The target is the CBM21 domain of GSY2-interacting protein PIG2 from Saccharomyces cerevisiae.

Target sequence: LNLSRGRPVFLQEITLLTGFHNMVIIGKVFVKNIYFDKKIIVRYTWDAWRTFHESECVYFSNANGILPGSNMDIFKFSIDDIHNPNDKDSNISQLEFCIQYLTWGVDRSRKEYWDNNDSANYKID

Starting minibinder sequence: SVRISMLTDPTLDILYRLLRASRAAANEAKRRLGPGEREIGAAIDRILDGATAAELDLDRIVRRLDAERRRQ

This is the structural model for those sequences.
């Protein structure tokens, strides 16, 4: 927690929801309230960045119960395209992702932040 | 130091997949809109909004189930 203080965006937790033959990855992201208009995009890959996809986060709740006084919200994303049995070149065993946070003020101010896990990206086997 | 948890629930998995498929179809329809098709575009946006709201409901269920699992 102390290592994440002051960062405008960072990953909170991941839930792996499994079914019979597939999985949904549900992630939650802390986002600092700087301006009201926000766009939080998760860019992810299954093939070591040979291709990538994007998932837009949606507001989930405020973060007051976990990070009191922090002025942060929790946004969530989901990834459910894990299983691609039709791709013969697929070596789909590891998810890698990073998080982009864009925000805009009424005065046309624009700020952009990233959580890329100290340039290593997040990786989930 | 990110916490990762695992939950197995085939019904919830099916519902998340249903919502993903619905969003994909709605987004494809939106990409195919011609100029001046504002009413159809608005209907597509309502479908996308509904899918988002439903997914948030599922997210709350997942949060509760995960908390219950931890207490055991």

All structures and outcomes here are computed rather than measured, so real binding may differ.

## Y16R

Y16, in the binder's first helix, rests against target L17, V24 and I26. Would the Y16R variant bind better or worse than the starting design, our first template?

Far worse, by prediction. The binder can no longer be placed reliably, so there are no new contacts to interpret. A charged side chain probably suits this hydrophobic patch poorly. The template stays.

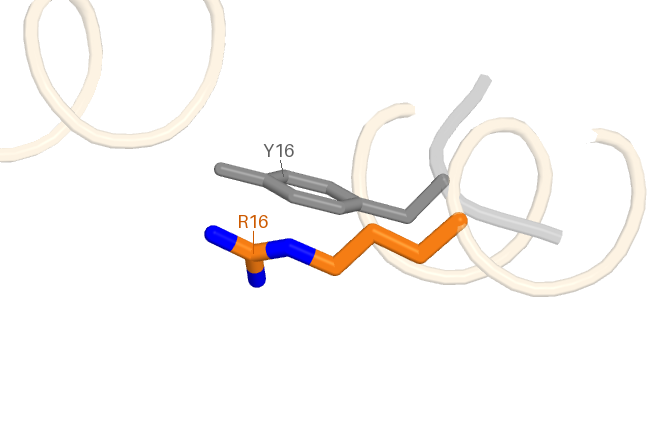
Y16R, with the old binder laid onto the new pose; in close-ups the old side chain is gray, the new one orange and any target residues blue. These views use one predicted model apiece and draw its polar contacts as dashes; the discussion ignores those that don't recur across predictions.

## T8A/R17M

T8 in the binder's strand hydrogen bonds to target T18, and R17 in its first helix touches target N22. How would you describe the impact of T8A/R17M?

Negligible in the prediction, and neither replacement is kept. A8 only grazes target T18, while M17 meets target N22, V24 and D80. Both changes may be harmless, or their effects may cancel.

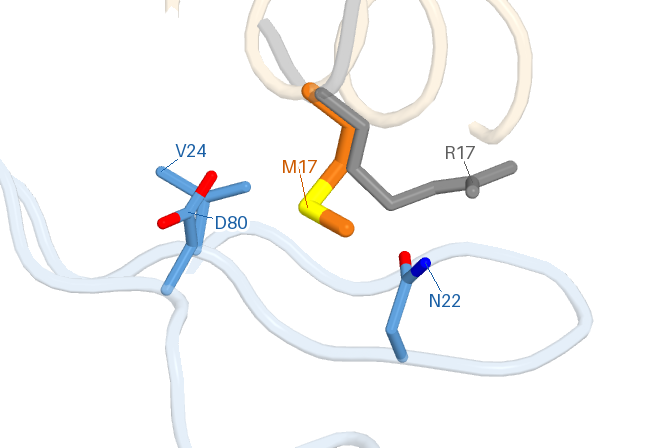
R17M with target N22, V24 and D80.

## T8D

Return to binder T8 and its hydrogen bond to target T18. Suppose a colleague thinks T8D binds more poorly than the template. Do you agree?

The prediction sides with the colleague, and T8 stays. No dependable pose emerges, so contacts cannot explain the loss, though a negative charge may be unwelcome at this point in the strand.

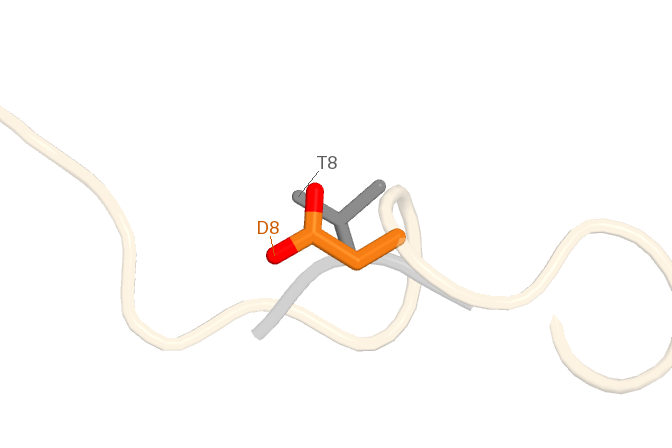
T8D, with the old binder laid onto the new pose.

## P10Y

P10 begins the binder's first helix, against target F20. Does the binder do better with P10Y?

No, predicted binding is about the same, and proline remains. Y10 touches target G19 and F20, and binder I14 also reaches that phenylalanine, while binder R17 shifts from target N22 to H21. Extra contact with this loop apparently adds little.

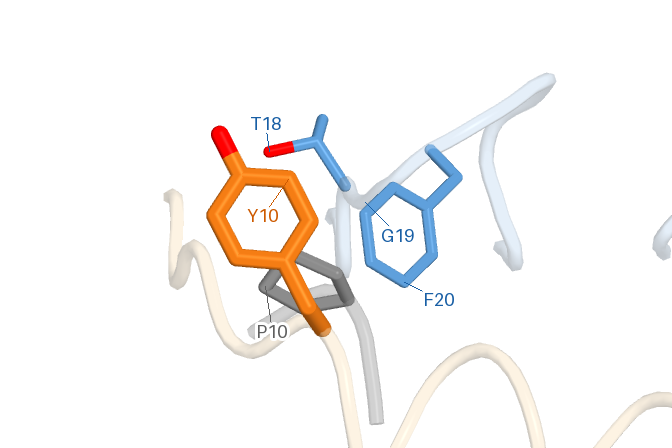
P10Y with target T18, G19 and F20.

## S5R

Binder S5 pairs its backbone with target I14 and L16 and hydrogen bonds to T15. How does S5R compare with the template in affinity?

The two are predicted to match closely, so serine stays. R5 keeps the backbone pairing, lies against target E13 and T15, and forms a salt bridge with E13. Binder I4, however, loses its packing against target I14 and L16, which may offset the gain.

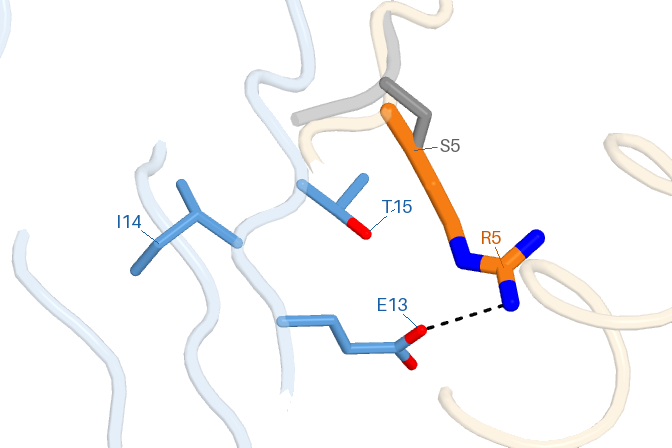
S5R with target E13, I14 and T15.

## D9E

D9 ends the binder's strand with a backbone hydrogen bond to target T18. Would D9E bind better or worse than the template?

Neither, as modelled, and it is not carried forward. E9 retains the bond and adds contact with target L17. A bond between backbones needs no particular side chain, which probably explains the tolerance.

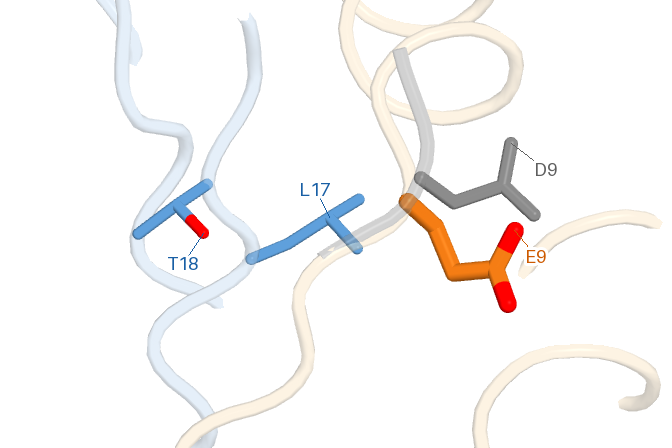
D9E with target L17 and T18.

## M6R/D13F

M6 in the binder's strand lies against target L16, and D13 in its first helix touches target G19. What impact would you expect from M6R/D13F?

A large positive one is predicted, and this variant becomes the template. R6 still touches target L16 and hydrogen bonds to the backbone of D125. F13 spreads across target L17, T18, G19, N22, M23 and V24. Burying an aromatic ring in place of a small acid is a plausible cause, but neither replacement is tested alone, so the credit belongs to the pair.

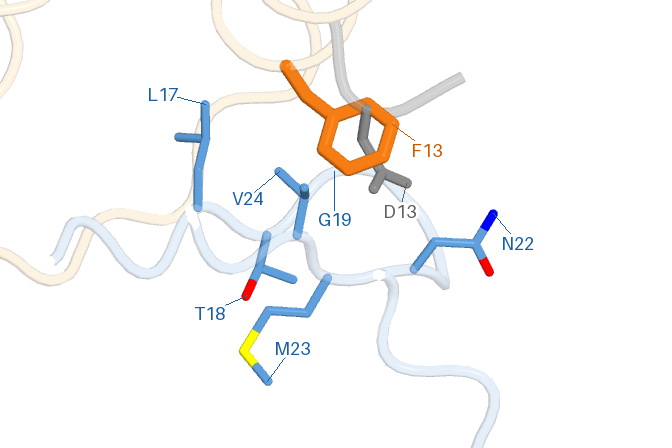
D13F with target L17, T18, G19, N22, M23 and V24.

## Y16T

In this template, binder Y16 covers target L17 and I26. Is a colleague right to expect weaker binding from Y16T?

Yes, predicted binding is far weaker, and tyrosine stays. T16 hardly reaches target L17, V24 and I26. Threonine offers a hydroxyl too, but seems too short to cover the surface that the ring does.

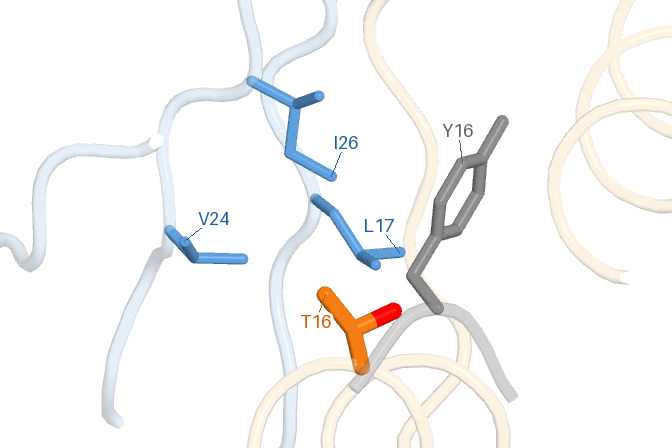
Y16T with target L17, V24 and I26.

## V62L

V62, in the binder's second helix, now only brushes target T15. Does V62L improve binding?

No, the computed result is far worse, and valine remains. L62 makes scant contact with target L17, while binder L12 loses its packing there and binder F13 loses target T18. The larger side chain may disturb how the helices sit, though its own contacts do not explain so large a loss.

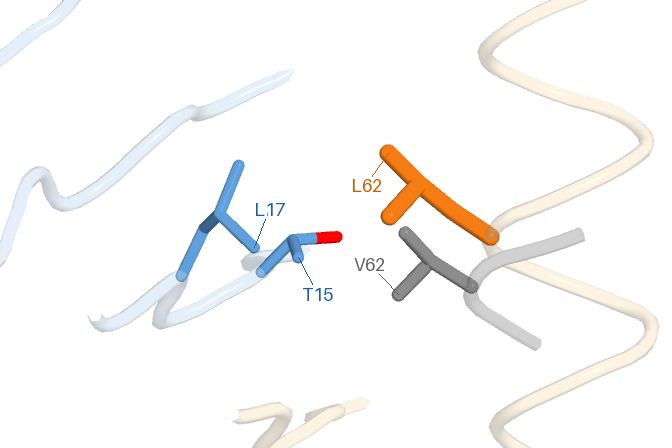
V62L with target T15 and L17.

## Y16L

Consider binder Y16 again, lying on target L17 and I26. How does Y16L, with its hydrophobic side chain, compare with the template?

Its predicted affinity falls far short, and it is set aside. The binder finds no convincing position on the target. With arginine, threonine and leucine all failing here, the site seems to need the size and flat shape of a ring, beyond hydrophobicity alone.

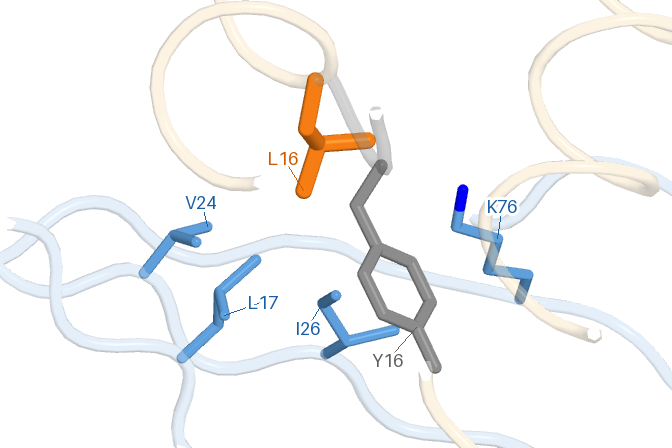
Y16L with target L17, V24, I26 and K76.

## S1T

S1, at the binder's tip, lightly touches target Q12. Would S1T bind better or worse than the template?

Neither; modelled binding is about the same, and serine stays. T1 merely skims target L1 and Q12, so an added methyl group presumably has little to engage.

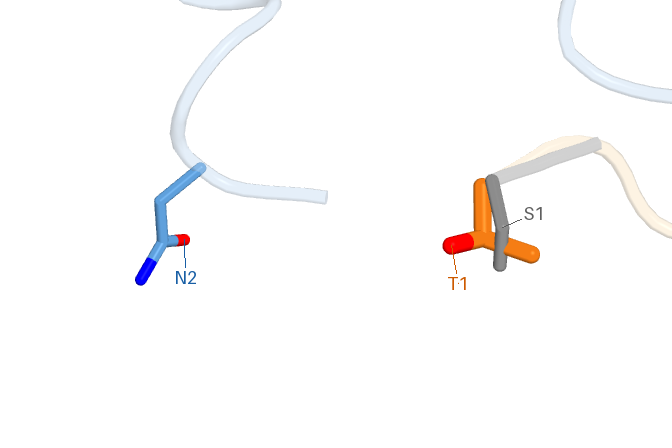
S1T with target N2.

## S5F

Binder S5 still pairs with the backbone of target I14 and L16, but in this template lacks its hydrogen bond to T15. How would you describe the effect of S5F?

Positive, according to the prediction, and this is the new template. F5 preserves the pairing and lies against target E13 and T15. Even polar residues have carbon surfaces, and the ring probably benefits from covering them.

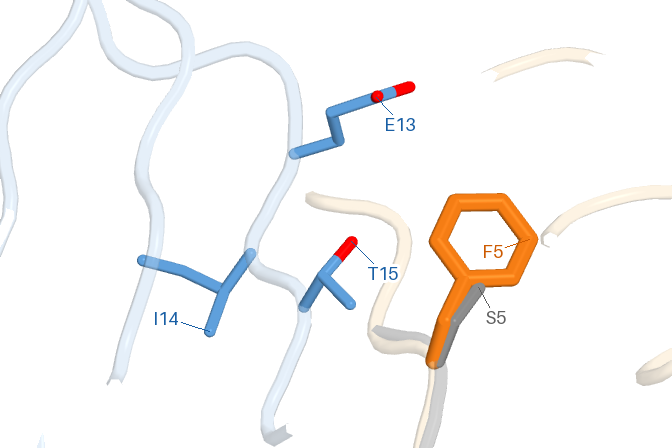
S5F with target E13, I14 and T15.

## F5R

Binder F5 now sits over target E13 and T15. A colleague suspects that F5R binds more poorly. What is your opinion?

The colleague is right as far as the prediction goes, and by a wide margin, so F5 stays. R5 forms a salt bridge with target E13 and touches T15, but binder V2 loses target E13 and Y122, and binder R17 loses a salt bridge to target D80. In both arginine variants at this position, losses elsewhere seem to cancel or outweigh the new charge pair.

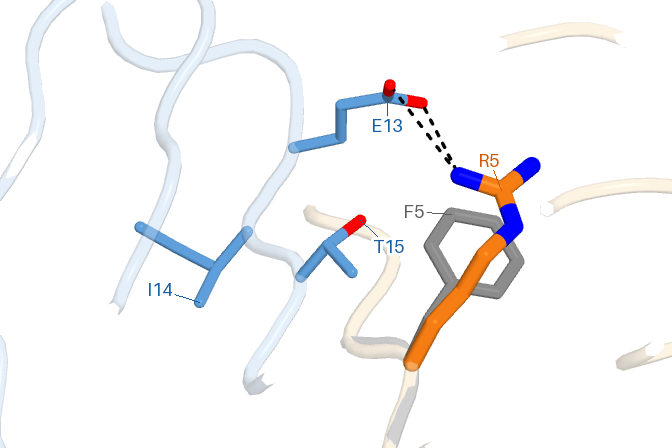
F5R with target E13, I14 and T15.

## D9Q

Binder D9 holds target T18 through its backbone. Does removing the charge with D9Q make a better binder?

No, the expected affinity is about the same, and aspartate remains. Q9 makes the same backbone bond. Taken with D9E, this suggests that neither the charge nor a little extra length matters much here.

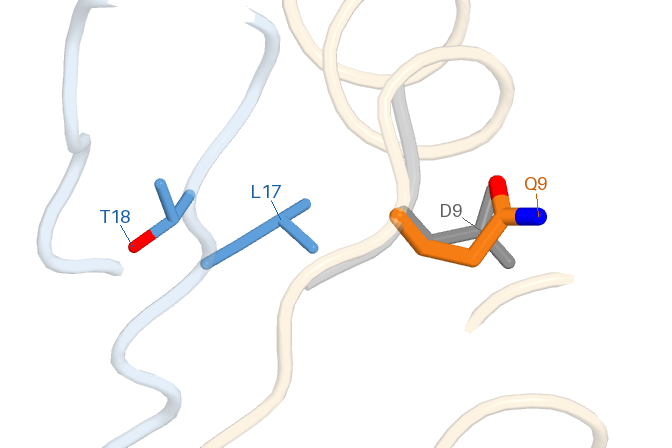
D9Q with target L17 and T18.

## R20D

R20, in the binder's first helix, touches and hydrogen bonds to target S78 and forms a salt bridge with D80. How does the charge reversal R20D compare with the template?

It outperforms the template in predicted affinity and takes its place. D20 also hydrogen bonds to target S78, but pairs with K76, while binder E55 gains a salt bridge to target K28. This face offers partners of either charge, and an acid may better suit its lysines. Elsewhere, binder F5 slips off target T15.

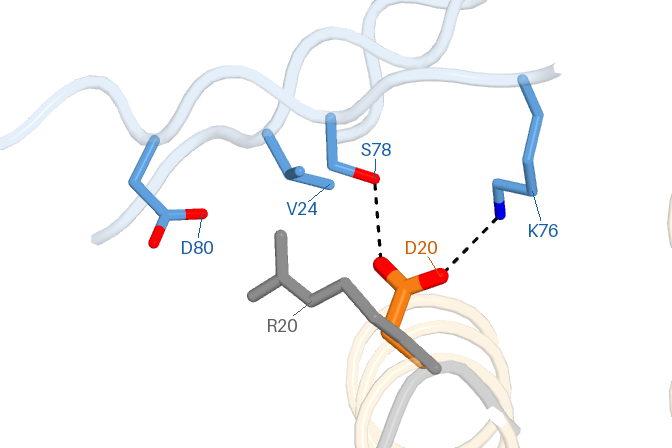
R20D with target V24, K76, S78 and D80.

## L7Y

Binder L7 makes backbone hydrogen bonds with target L16 and T18 and leans on L17. Would L7Y strengthen or weaken binding?

Neither, by prediction, so leucine stays. Y7 keeps the backbone bonds but gives up target L17, as does binder L12, while binder V62 gains that contact. The intact strand pairing may be what lets the interface absorb the change.

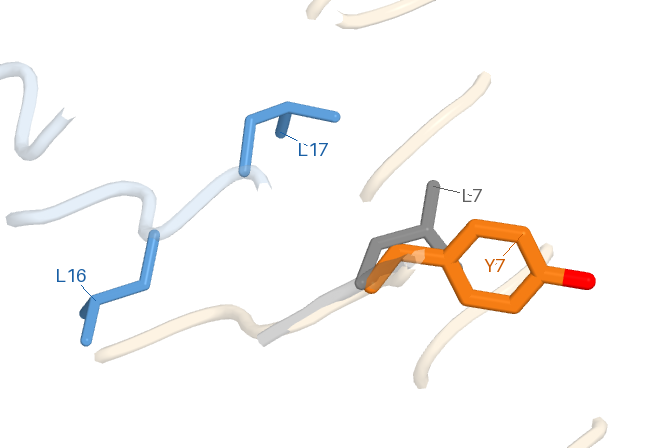
L7Y with target L16 and L17.

## F5S/T52S

Binder F5 rests on target E13, while T52 in the second helix touches target F60 and hydrogen bonds to its backbone. What is the impact of F5S/T52S?

Negligible as computed, and the template stands. S52 keeps both interactions with target F60. S5 retains its backbone pairing but leaves target E13, which binder R3 now contacts, and binder R3 and R6 gain hydrogen bonds to target Q12 and D125, respectively. These gains may compensate, or the ring may matter less once off target T15; the two replacements cannot be judged separately.

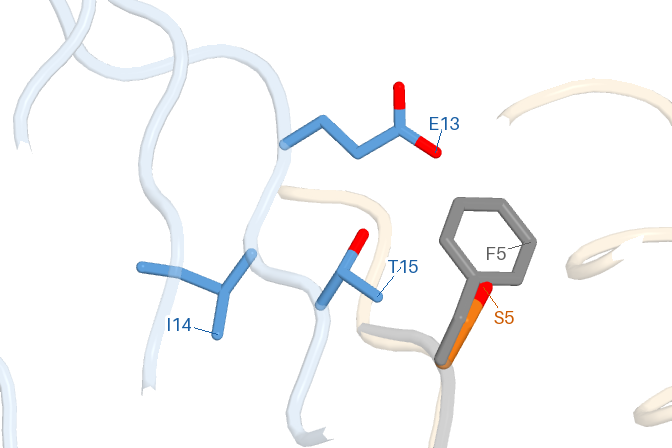
F5S with target E13, I14 and T15.

## T8I

Binder T8 now lies against target T18. Is it true, as a colleague might argue, that T8I binds more poorly?

No, predicted binding is comparable, and threonine is retained. I8 touches the same residue. Since alanine is also tolerated, alongside R17M, the trouble with aspartate probably comes from its charge more than from the missing hydroxyl.

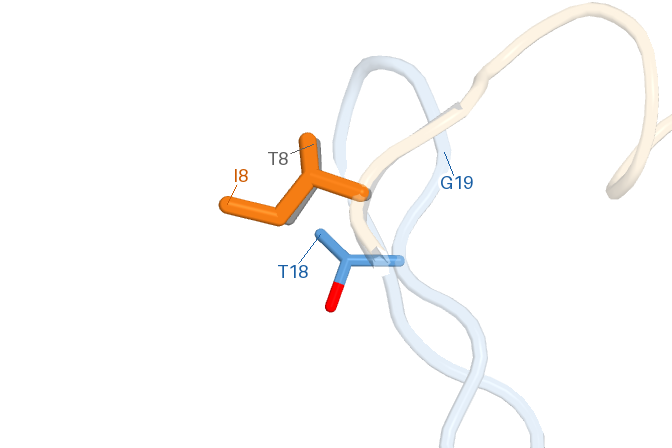
T8I with target T18 and G19.

## What the target wants

The best design overall carries S5F/M6R/D13F/R20D and is predicted to bind far better than the start.

Final sequence: SVRIFRLTDPTLFILYRLLDASRAAANEAKRRLGPGEREIGAAIDRILDGATAAELDLDRIVRRLDAERRRQ

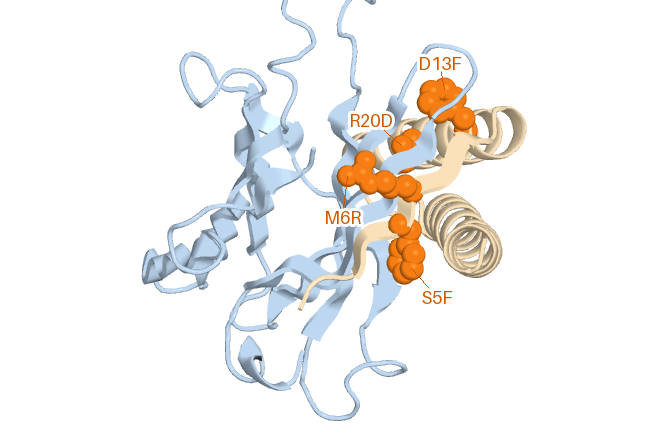
The whole final complex, with the target pale blue, the binder pale orange and side chains that differ from the start as orange spheres.

The predictions favor a binder strand whose backbone, at positions 3, 5, 7 and 9, pairs with target I14, L16 and T18. Side chains at binder positions 7 to 9 have some freedom. Phenylalanine at position 5 helps when it covers target E13 and T15, although its advantage appears to depend on the surrounding sequence.

In the first helix, they favor aromatic rings over the hydrophobic surface around target L17, V24 and I26. Binder Y16 is the clearest requirement, and F13 brings a large predicted gain together with R6. Farther along, aspartate at binder position 20 is preferred to arginine, joining binder E55 and D59 in presenting acids to target K76 and K28, while binder T52 and L56 rest on target F60.

The changes to avoid, on these predictions, are a smaller or charged side chain at binder position 16, aspartate at 8, leucine at 62 and arginine in place of F5. An added contact or salt bridge is not enough by itself, and should be weighed against what the rest of the interface gives up.